# Designing a minibinder against a Pleomorphomonas peptidase

The target is a peptidase S24/S26A/S26B/S26C domain-containing protein from Pleomorphomonas.

Target sequence: MQGIDAGVNIRTVEALAPVLKTSKAWLLGEDDSPQERYDARIPFFDIAELPDRRQEFMAGKIEAANAARTVRVPASKGDVVATRLDDHSMSHVIPKHSIVLIDMSRTILEKQGIYAVSVGGGGVVLRAYEDNPDRFVPSSVIGGFKSYFDMRAIEVIGRAVAIYKEI

Starting binder: SPRNYRLLTARRDPAGTKLRLLFRNVDTGSFYPIVEIDFNAGPDPPEEPVSPEDLRFLASLPPDIRRAAADAVREFVRQ

Structure prediction before any mutation:
């Protein structure tokens, strides 16, 4: 398609799609699906690395081209990083071994939102935020996971915005 | 740097073949030079529809501002 039907140069759309982190089909209006993007390579980090990666994010230094590891997932909202949850702490919502996309620009707490948080002693966990009182809680089928109540000891790394699980 | 720009306007040029995007840095009040995107589908299409500098600028935008630019492009194409 040379843009005759749409009245636009397809090569221009092809140049813009990756830069705007979307697809040619979506820009052309051929894809009205709520799915936002084609597959993208997303930087992947172990969950324990996320505090250091957040420092790099704040400095503008995270790029997929420079990442030692990446995952391919359907592109979605925001500039995200990927991690993996290897326990059952959120297993009502996030199955063990799921890939989890974390949007590090989203740290404002919303009730029932799921966040990666750094907790004292260098640990990093995924938890749901609740209020009254302010706390980060697990959502597990098996129990035995800690809730965190001391907001002064917690650093919010970012919000979980998508999960992907192979079965 | 470019992270704190907001898209203010998205307009067609008089011939209707180019999209012009105006961004303003909300911290400094400065304007980024007009980002002009050439969609001309005629027999002599543009060799460089968007400058490399402007492509880098667009790539550097925060996700919500990048989405606003993508929406403007989609709206332009659908007209």
């Amino acid at each position: 398609m040379q843009g005759i039907d749409a009245g636009v140069n397809i090569r221009t759309v092809e140049a813009l799609a990756p830069v705007l982190k979307t697809s040619k089909a979506w820009l052309l209006g051929e894809d009205d699906s709520p799915q936002e993007r084609y597959d993208a390579r997303i930087p992947f980090f172990d969950i324990a690395e996320l505090p250091d990666r957040r420092q790099e994010f704040m400095a503008g230094k995270i790029e997929a081209a420079n990442a030692a590891r990446t995952v391919r997932v359907p592109a979605s909202k925001g500039d995200v990083v990927a991690t993996r949850l290897d326990d059952h702490s959120m297993s009502h919502v996030i199955p063990k071994h799921s890939i989890v996309l974390i949007d590090m620009s989203r740290t404002i707490l919303e009730k029932q939102g799921i966040y990666a948080v750094s907790v004292g002693g260098g640990g990093v966990v995924l938890r749901a935020y609740e209020d009254n009182p302010d706390r980060f809680v697990p959502s597990s089928v098996i129990g035995g996971f800690k809730s965190y109540f001391d907001m002064r000891a917690i650093e919010v790394i970012g919000r979980a915005v998508a999960i992907y699980k192979e079965i | 740097s470019p992270r704190n720009y907001r898209l203010l306007t998205a307009r067609r040029d008089p011939a209707g073949t180019k999209l012009r995007l105006l961004f303003r840095n909300v911290d400094t009040g400065s304007f980024y030079p007009i980002v002009e995107i050439d969609f001309n589908a005629g027999p002599d299409p543009p060799e460089e529809p968007v400058s490399p500098e402007d492509l880098r600028f667009l790539a550097s935008l925060p996700p919500d501002i990048r989405r606003a630019a993508a929406d403007a492009v989609r709206e332009f194409v659908r007209q």

Every structure and outcome here is a computed prediction, untested by experiment.

## Mutant 1

Binder phenylalanine 39 rests against target Val8, Thr12, Val13 and Leu16, while its fellow loop residues, prolines 45 and 46, graze target Asn9. Is binding better after changing phenylalanine 39 to isoleucine, proline 45 to lysine and proline 46 to methionine?

Prediction: No, it is worse. No reliable complex emerges. Losing the ring or the prolines' stiffness could be responsible.

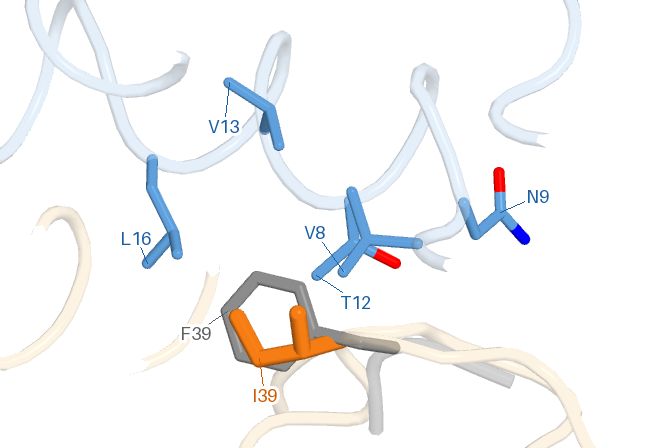
Phenylalanine 39 to isoleucine on the earlier pose, near target Val8, Thr12, Val13 and Leu16 (old side chain gray, new orange, target blue). Here and below, any dashes link polar atoms that lie close in one sampled model; the description keeps to bonds found in a majority of the models.

## Mutant 2

In the binder's second helix, phenylalanine 76 brushes target Val8. Could changing it to glutamine cost some grip?

Prediction: Yes, the grip loosens. Gln76 finds no steady partner, the binder shifts, and its Phe39 leaves target Val13. A polar amide probably suits this greasy neighbourhood poorly.

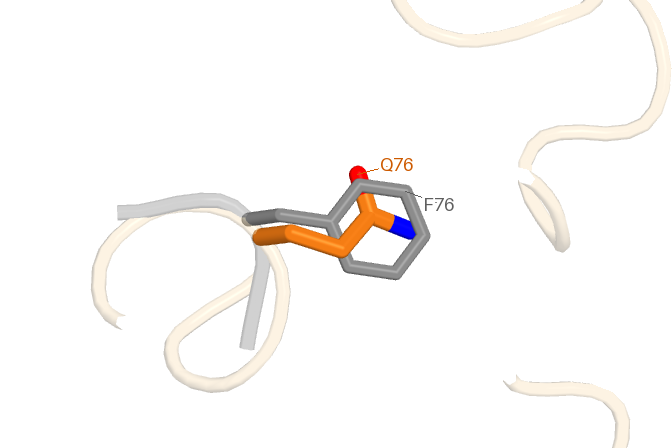
Phenylalanine 76 to glutamine, with no target residue close enough to draw.

## Mutant 3

Along that helix, arginine 66 lies against target Leu20 and Lys21, arginine 67 skims target Trp26, Glu36 and Arg37, and valine 77 meets target Val8 and Leu28. Do arginine 66 to tyrosine, arginine 67 to asparagine and valine 77 to alanine destabilize the association?

Prediction: Yes, it becomes less stable. In a shifted pose, Tyr66 keeps its partners, Asn67 meets target Lys77, and Ala77 loses target Leu28. Reduced hydrophobic packing may contribute.

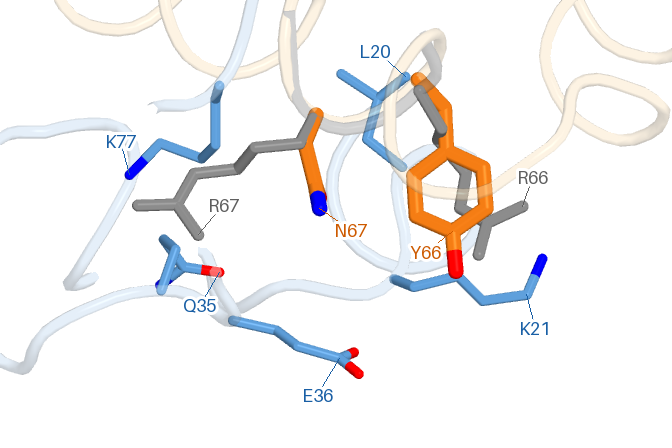
Arginine 66 to tyrosine and arginine 67 to asparagine, near target Leu20, Lys21 and Lys77.

## Mutant 4

Of the second helix's alanines 68, 69 and 72, only 69 reaches the target, grazing Leu20. Do alanine 68 to serine, alanine 69 to valine and alanine 72 to valine help or hurt?

Prediction: They help greatly, making this the best design so far. Ser68 meets target Met58, Val69 target Leu20, and Val72 target Ile108. The binder resettles, its Arg6 forming a salt bridge with target Glu155 and its Leu8 lying against target Arg152 and Glu155. Larger side chains plausibly fill gaps, though no single edit can take the credit.

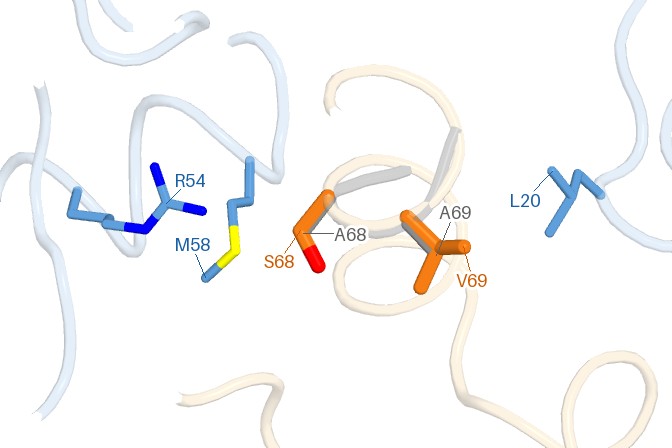
Alanine 68 to serine and alanine 69 to valine, near target Leu20, Arg54 and Met58.

## Mutant 5

On the binder's strands, arginine 24 hydrogen-bonds to target Arg152's backbone and isoleucine 37 contacts target Leu16. Helical aspartate 71 skims target Trp26, Phe57 and Ser105. What verdict would you give arginine 24 to asparagine, isoleucine 37 to histidine and aspartate 71 to isoleucine?

Prediction: Unfavourable; binding goes down. Ile71 settles against target Phe57 and Ser105, but Asn24 loses contact, His37 only grazes the target, and the bridge to target Glu155 breaks. The strand losses may outweigh any gain.

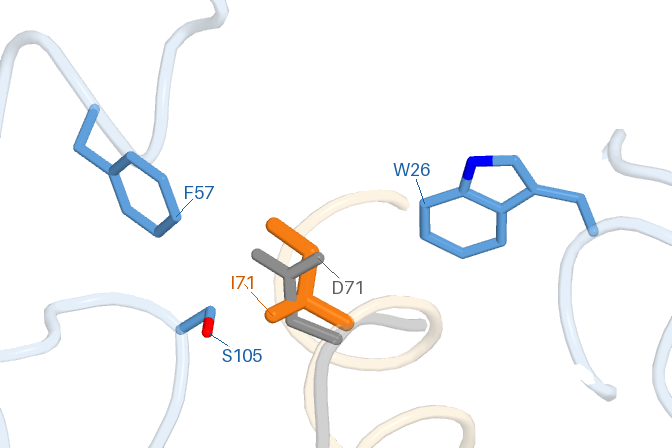
Aspartate 71 to isoleucine, near target Trp26, Phe57 and Ser105.

## Mutant 6

Asparagine 4, in the binder's opening loop, has no steady target contact. True or false: changing it to glycine strengthens binding.

Prediction: False; binding gets much weaker. Gly4 has no partner either, yet the pose moves and binder Arg6 and Leu8 leave target Glu155. Glycine's flexibility may unsettle the adjoining strand.

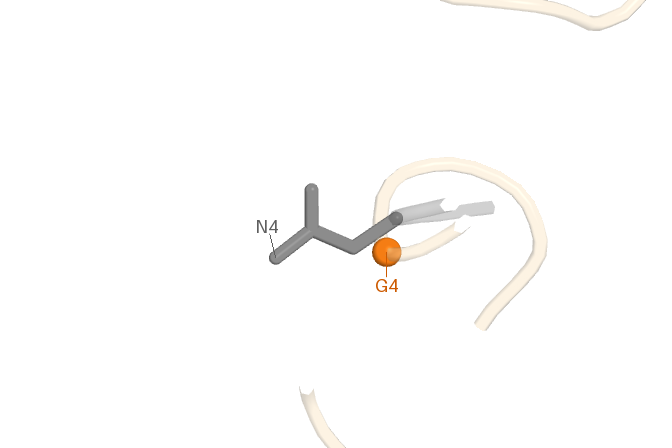
Asparagine 4 to glycine, with no target residue close enough to draw.

## Mutant 7

Arginine 12, on the binder's first strand, lightly touches target Ile108. Is binding better after changing it to asparagine?

Prediction: No, it is far worse. Asn12 brushes target Ile108 and Leu109, while binder Arg6 loses its salt bridge and binder Asp64 and Ile65 leave target Met58. The local contacts do not explain so large a drop.

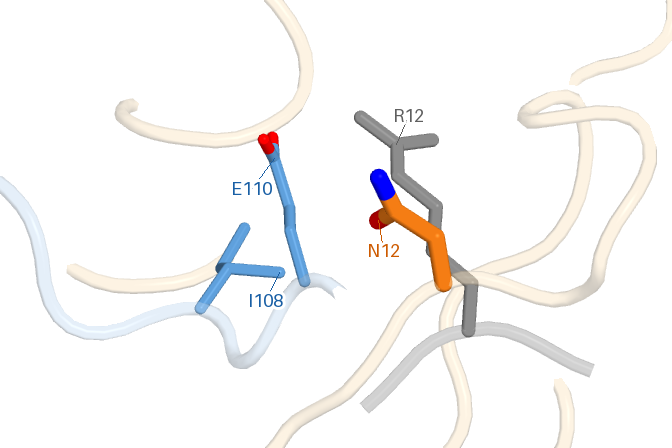
Arginine 12 to asparagine, near target Ile108 and Glu110.

## Mutant 8

On the same strand, leucine 8 lies against target Arg152 and Glu155 and pairs backbones with target Val156. Could changing it to phenylalanine cost some grip?

Prediction: Yes, the grip loosens sharply. Phe8 holds no steady contact, the binder moves, and its Arg6 bridge breaks. The rigid ring probably cannot fit where the backbones meet.

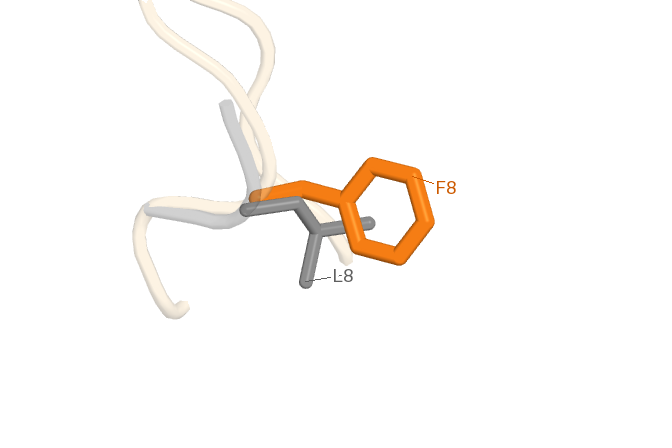
Leucine 8 to phenylalanine, with no target residue close enough to draw.

## Mutant 9

The binder's last residue, glutamine 79, hydrogen-bonds to target Glu110. Does shortening it to asparagine make the association less stable?

Prediction: No, stability is about the same, and glutamine stays. Asn79 loses the bond, which suggests this terminal contact contributes little.

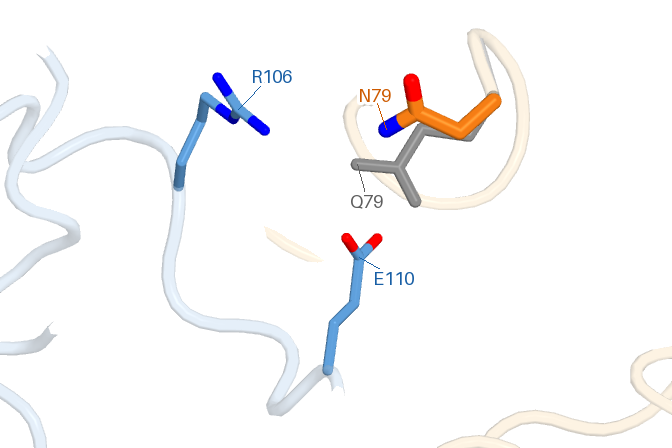
Glutamine 79 to asparagine, near target Arg106 and Glu110.

## Mutant 10

Binder aspartate 71 only skims target Trp26, Phe57 and Ser105. Does changing it to phenylalanine help or hurt?

Prediction: It helps, and this becomes the best design so far. Phe71 nestles against all three and target Met58, while binder Arg67 gains a hydrogen bond to that methionine's backbone. A ring likely suits this largely hydrophobic pocket better than a short, charged side chain.

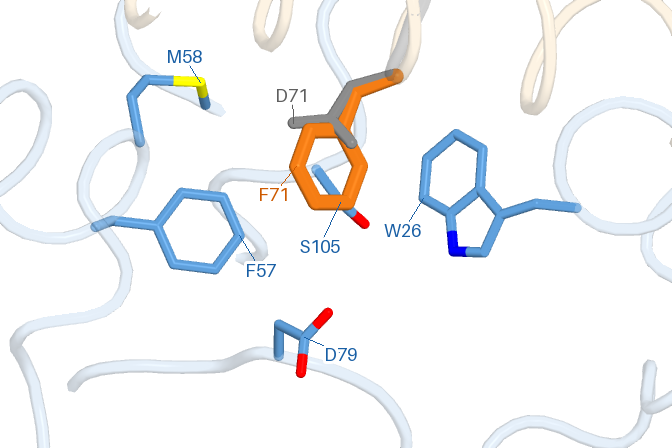
Aspartate 71 to phenylalanine, near target Trp26, Phe57, Met58 and Ser105.

## Mutant 11

Binder phenylalanine 71 now sits among target Trp26, Phe57, Met58 and Ser105. What verdict would you give changing it to histidine?

Prediction: Neutral; binding is flat, and phenylalanine stays. His71 keeps the same partners, so a flat ring may matter more here than strong hydrophobicity.

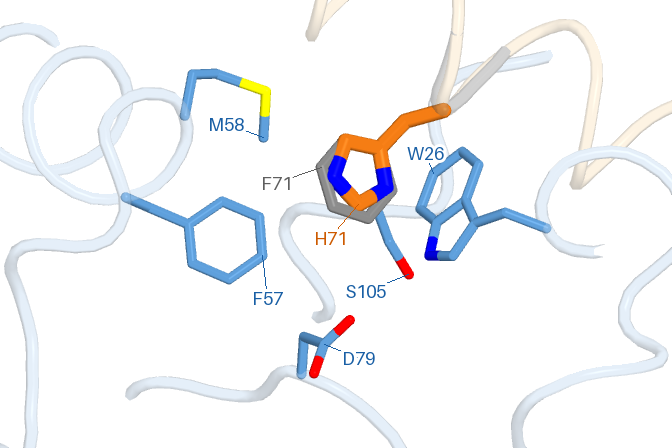
Phenylalanine 71 to histidine, near target Trp26, Phe57, Met58 and Ser105.

## Mutant 12

On the first strand, arginine 6 bridges to target Glu155, and alanine 10 touches target Ile108 and pairs backbones with target Leu109. First-helix leucine 58 grazes target Leu16, Val19 and Leu20. True or false: arginine 6 to leucine, alanine 10 to serine and leucine 58 to tryptophan strengthen binding.

Prediction: False; binding gets far weaker, with no dependable pose. Leucine cannot form the salt bridge, and tryptophan may crowd the interface.

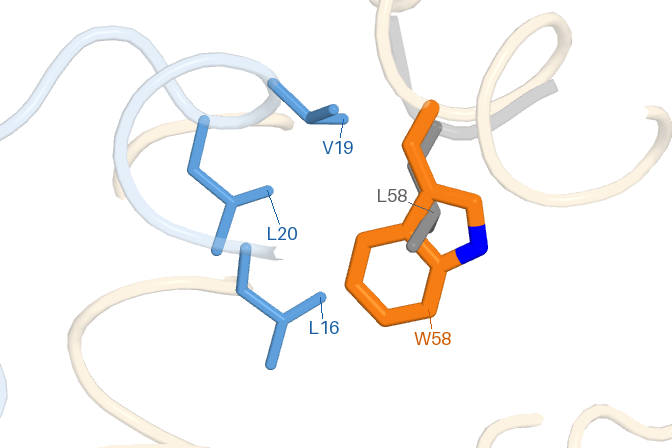
Leucine 58 to tryptophan on the earlier pose, near target Leu16, Val19 and Leu20.

## Mutant 13

Ending the second helix, arginine 78 hydrogen-bonds to target Asp32's backbone and leans on target Pro34. Is binding better after changing it to glutamine?

Prediction: No better; it is essentially unchanged, and arginine stays. Gln78 merely brushes target Gly29, so these peripheral contacts seem dispensable.

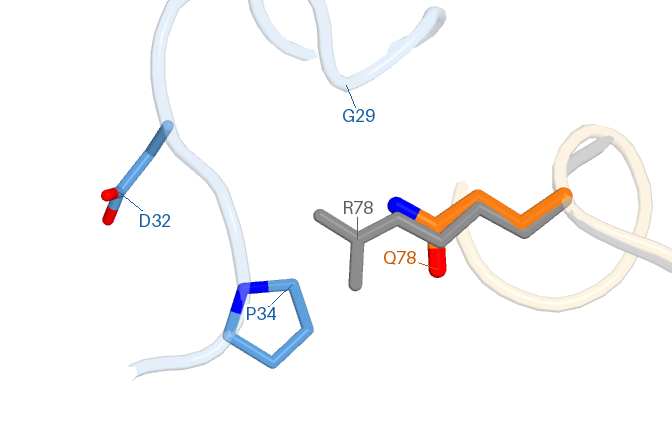
Arginine 78 to glutamine, near target Gly29, Asp32 and Pro34.

## Mutant 14

On the strands, leucine 7 grazes target Glu155 and isoleucine 37 contacts target Leu16. First-helix leucine 55 meets target Val19. Could leucine 7 to aspartate, isoleucine 37 to valine and leucine 55 to tryptophan cost some grip?

Prediction: Yes, a great deal. Val37 keeps its partner and Trp55 adds target Ala15 and Leu16, but binder Arg6 and Leu8 leave target Glu155. Asp7, now brushing target Arg152, may be repelled by that glutamate.

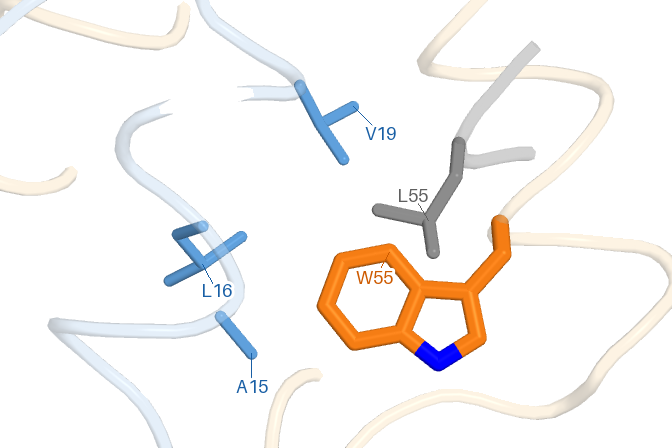
Leucine 55 to tryptophan, near target Ala15, Leu16 and Val19.

## Mutant 15

Binder phenylalanine 39 covers target Val8, Thr12, Val13 and Leu16, and asparagine 40 hydrogen-bonds through its backbone to target Asn9. Arginine 74 lies along target Trp26 and Leu27, bonding to the former's backbone. Do phenylalanine 39 to alanine, asparagine 40 to serine and arginine 74 to isoleucine destabilize the association?

Prediction: Yes, it becomes far less stable. No trustworthy pose remains, perhaps because two anchoring side chains vanish together.

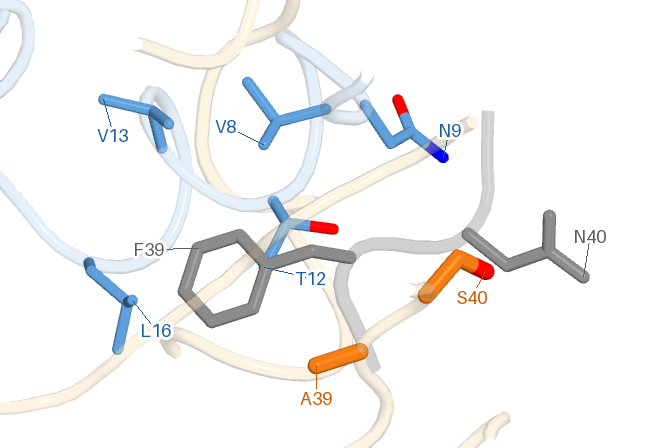
Phenylalanine 39 to alanine and asparagine 40 to serine on the earlier pose, near target Val8, Asn9, Thr12, Val13 and Leu16.

## Mutant 16

Second-helix arginine 67 rests on target Met58 and hydrogen-bonds to its backbone. Does changing it to isoleucine help or hurt?

Prediction: It hurts. Ile67 still touches the methionine, but its side chain cannot donate a hydrogen bond, which probably explains the loss.

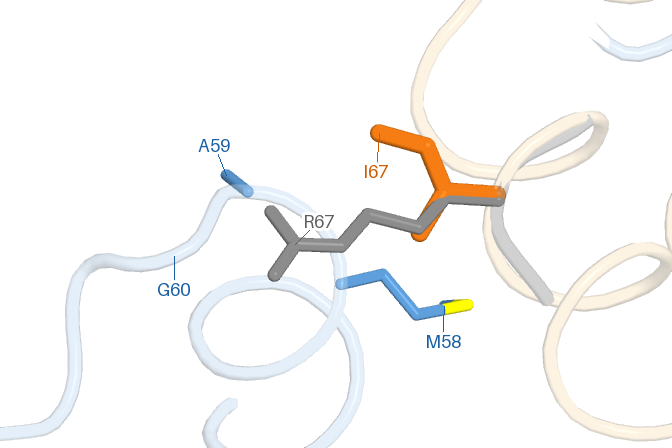
Arginine 67 to isoleucine, near target Met58, Ala59 and Gly60.

## Mutant 17

First-helix leucine 58 and alanine 59 graze the target around Val19. Second-helix glutamate 75 lies against target Arg106 and Ile108 and hydrogen-bonds to the backbone of target Thr107 and Ile108. What verdict would you give leucine 58 to threonine, alanine 59 to leucine and glutamate 75 to leucine?

Prediction: Strongly unfavourable; binding goes down and no credible pose appears. Losing the glutamate's hydrogen bonds is one plausible cause.

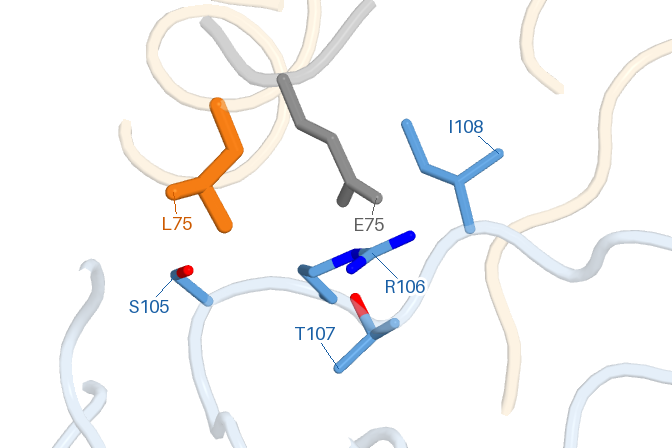
Glutamate 75 to leucine, near target Ser105, Arg106, Thr107 and Ile108.

## Mutant 18

Binder threonine 9 touches target Leu109, phenylalanine 39 covers the target's Val8 patch, and arginine 66 meets target Leu20 and Lys21. True or false: threonine 9 to aspartate, phenylalanine 39 to aspartate and arginine 66 to tyrosine strengthen binding.

Prediction: False; binding gets much weaker. Tyr66 keeps its partners, but both aspartates make only glancing contact and the pose shifts. Charge probably sits badly against these hydrophobic surfaces.

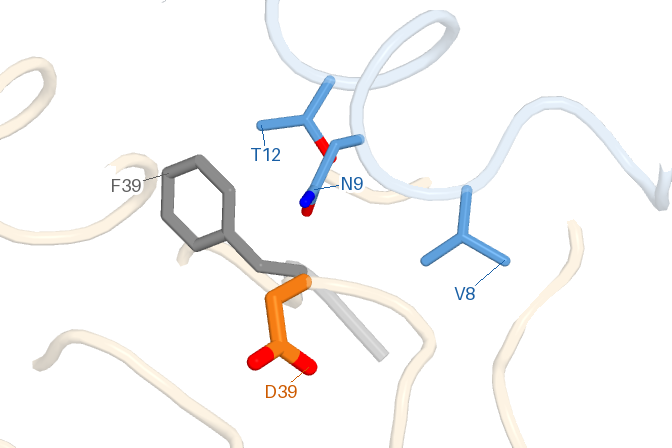
Phenylalanine 39 to aspartate, near target Val8, Asn9 and Thr12.

## What the predictions favor

The best design overall is mutant 10, predicted to bind far better than the start. It carries alanine 68 to serine, alanine 69 to valine, aspartate 71 to phenylalanine and alanine 72 to valine.

Final binder: SPRNYRLLTARRDPAGTKLRLLFRNVDTGSFYPIVEIDFNAGPDPPEEPVSPEDLRFLASLPPDIRRSVAFVVREFVRQ

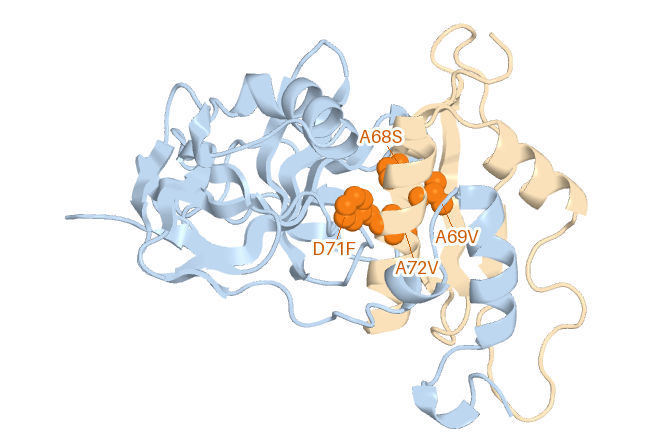
The final complex, with the target pale blue, the binder pale orange and changed side chains as orange spheres.

Along the binder's second helix, the predictions favor small serine at 68, hydrophobic side chains at 69, 72, 76 and 77, and a ring at 71 facing target Trp26 and Phe57. Arg67, Arg74 and Glu75 supply hydrogen bonds to the target's backbone, while positions 78 and 79 tolerate the amide replacements tried.

Elsewhere they favor binder Phe39 over the target's Val8 patch, though it was never changed alone, and an intact first strand, with Arg6 reaching target Glu155 and Leu8 and Ala10 pairing backbones with the target. Avoid a bulky ring at binder position 8, glycine at 4, asparagine at 12 and, more tentatively, new acidic side chains against hydrophobic patches.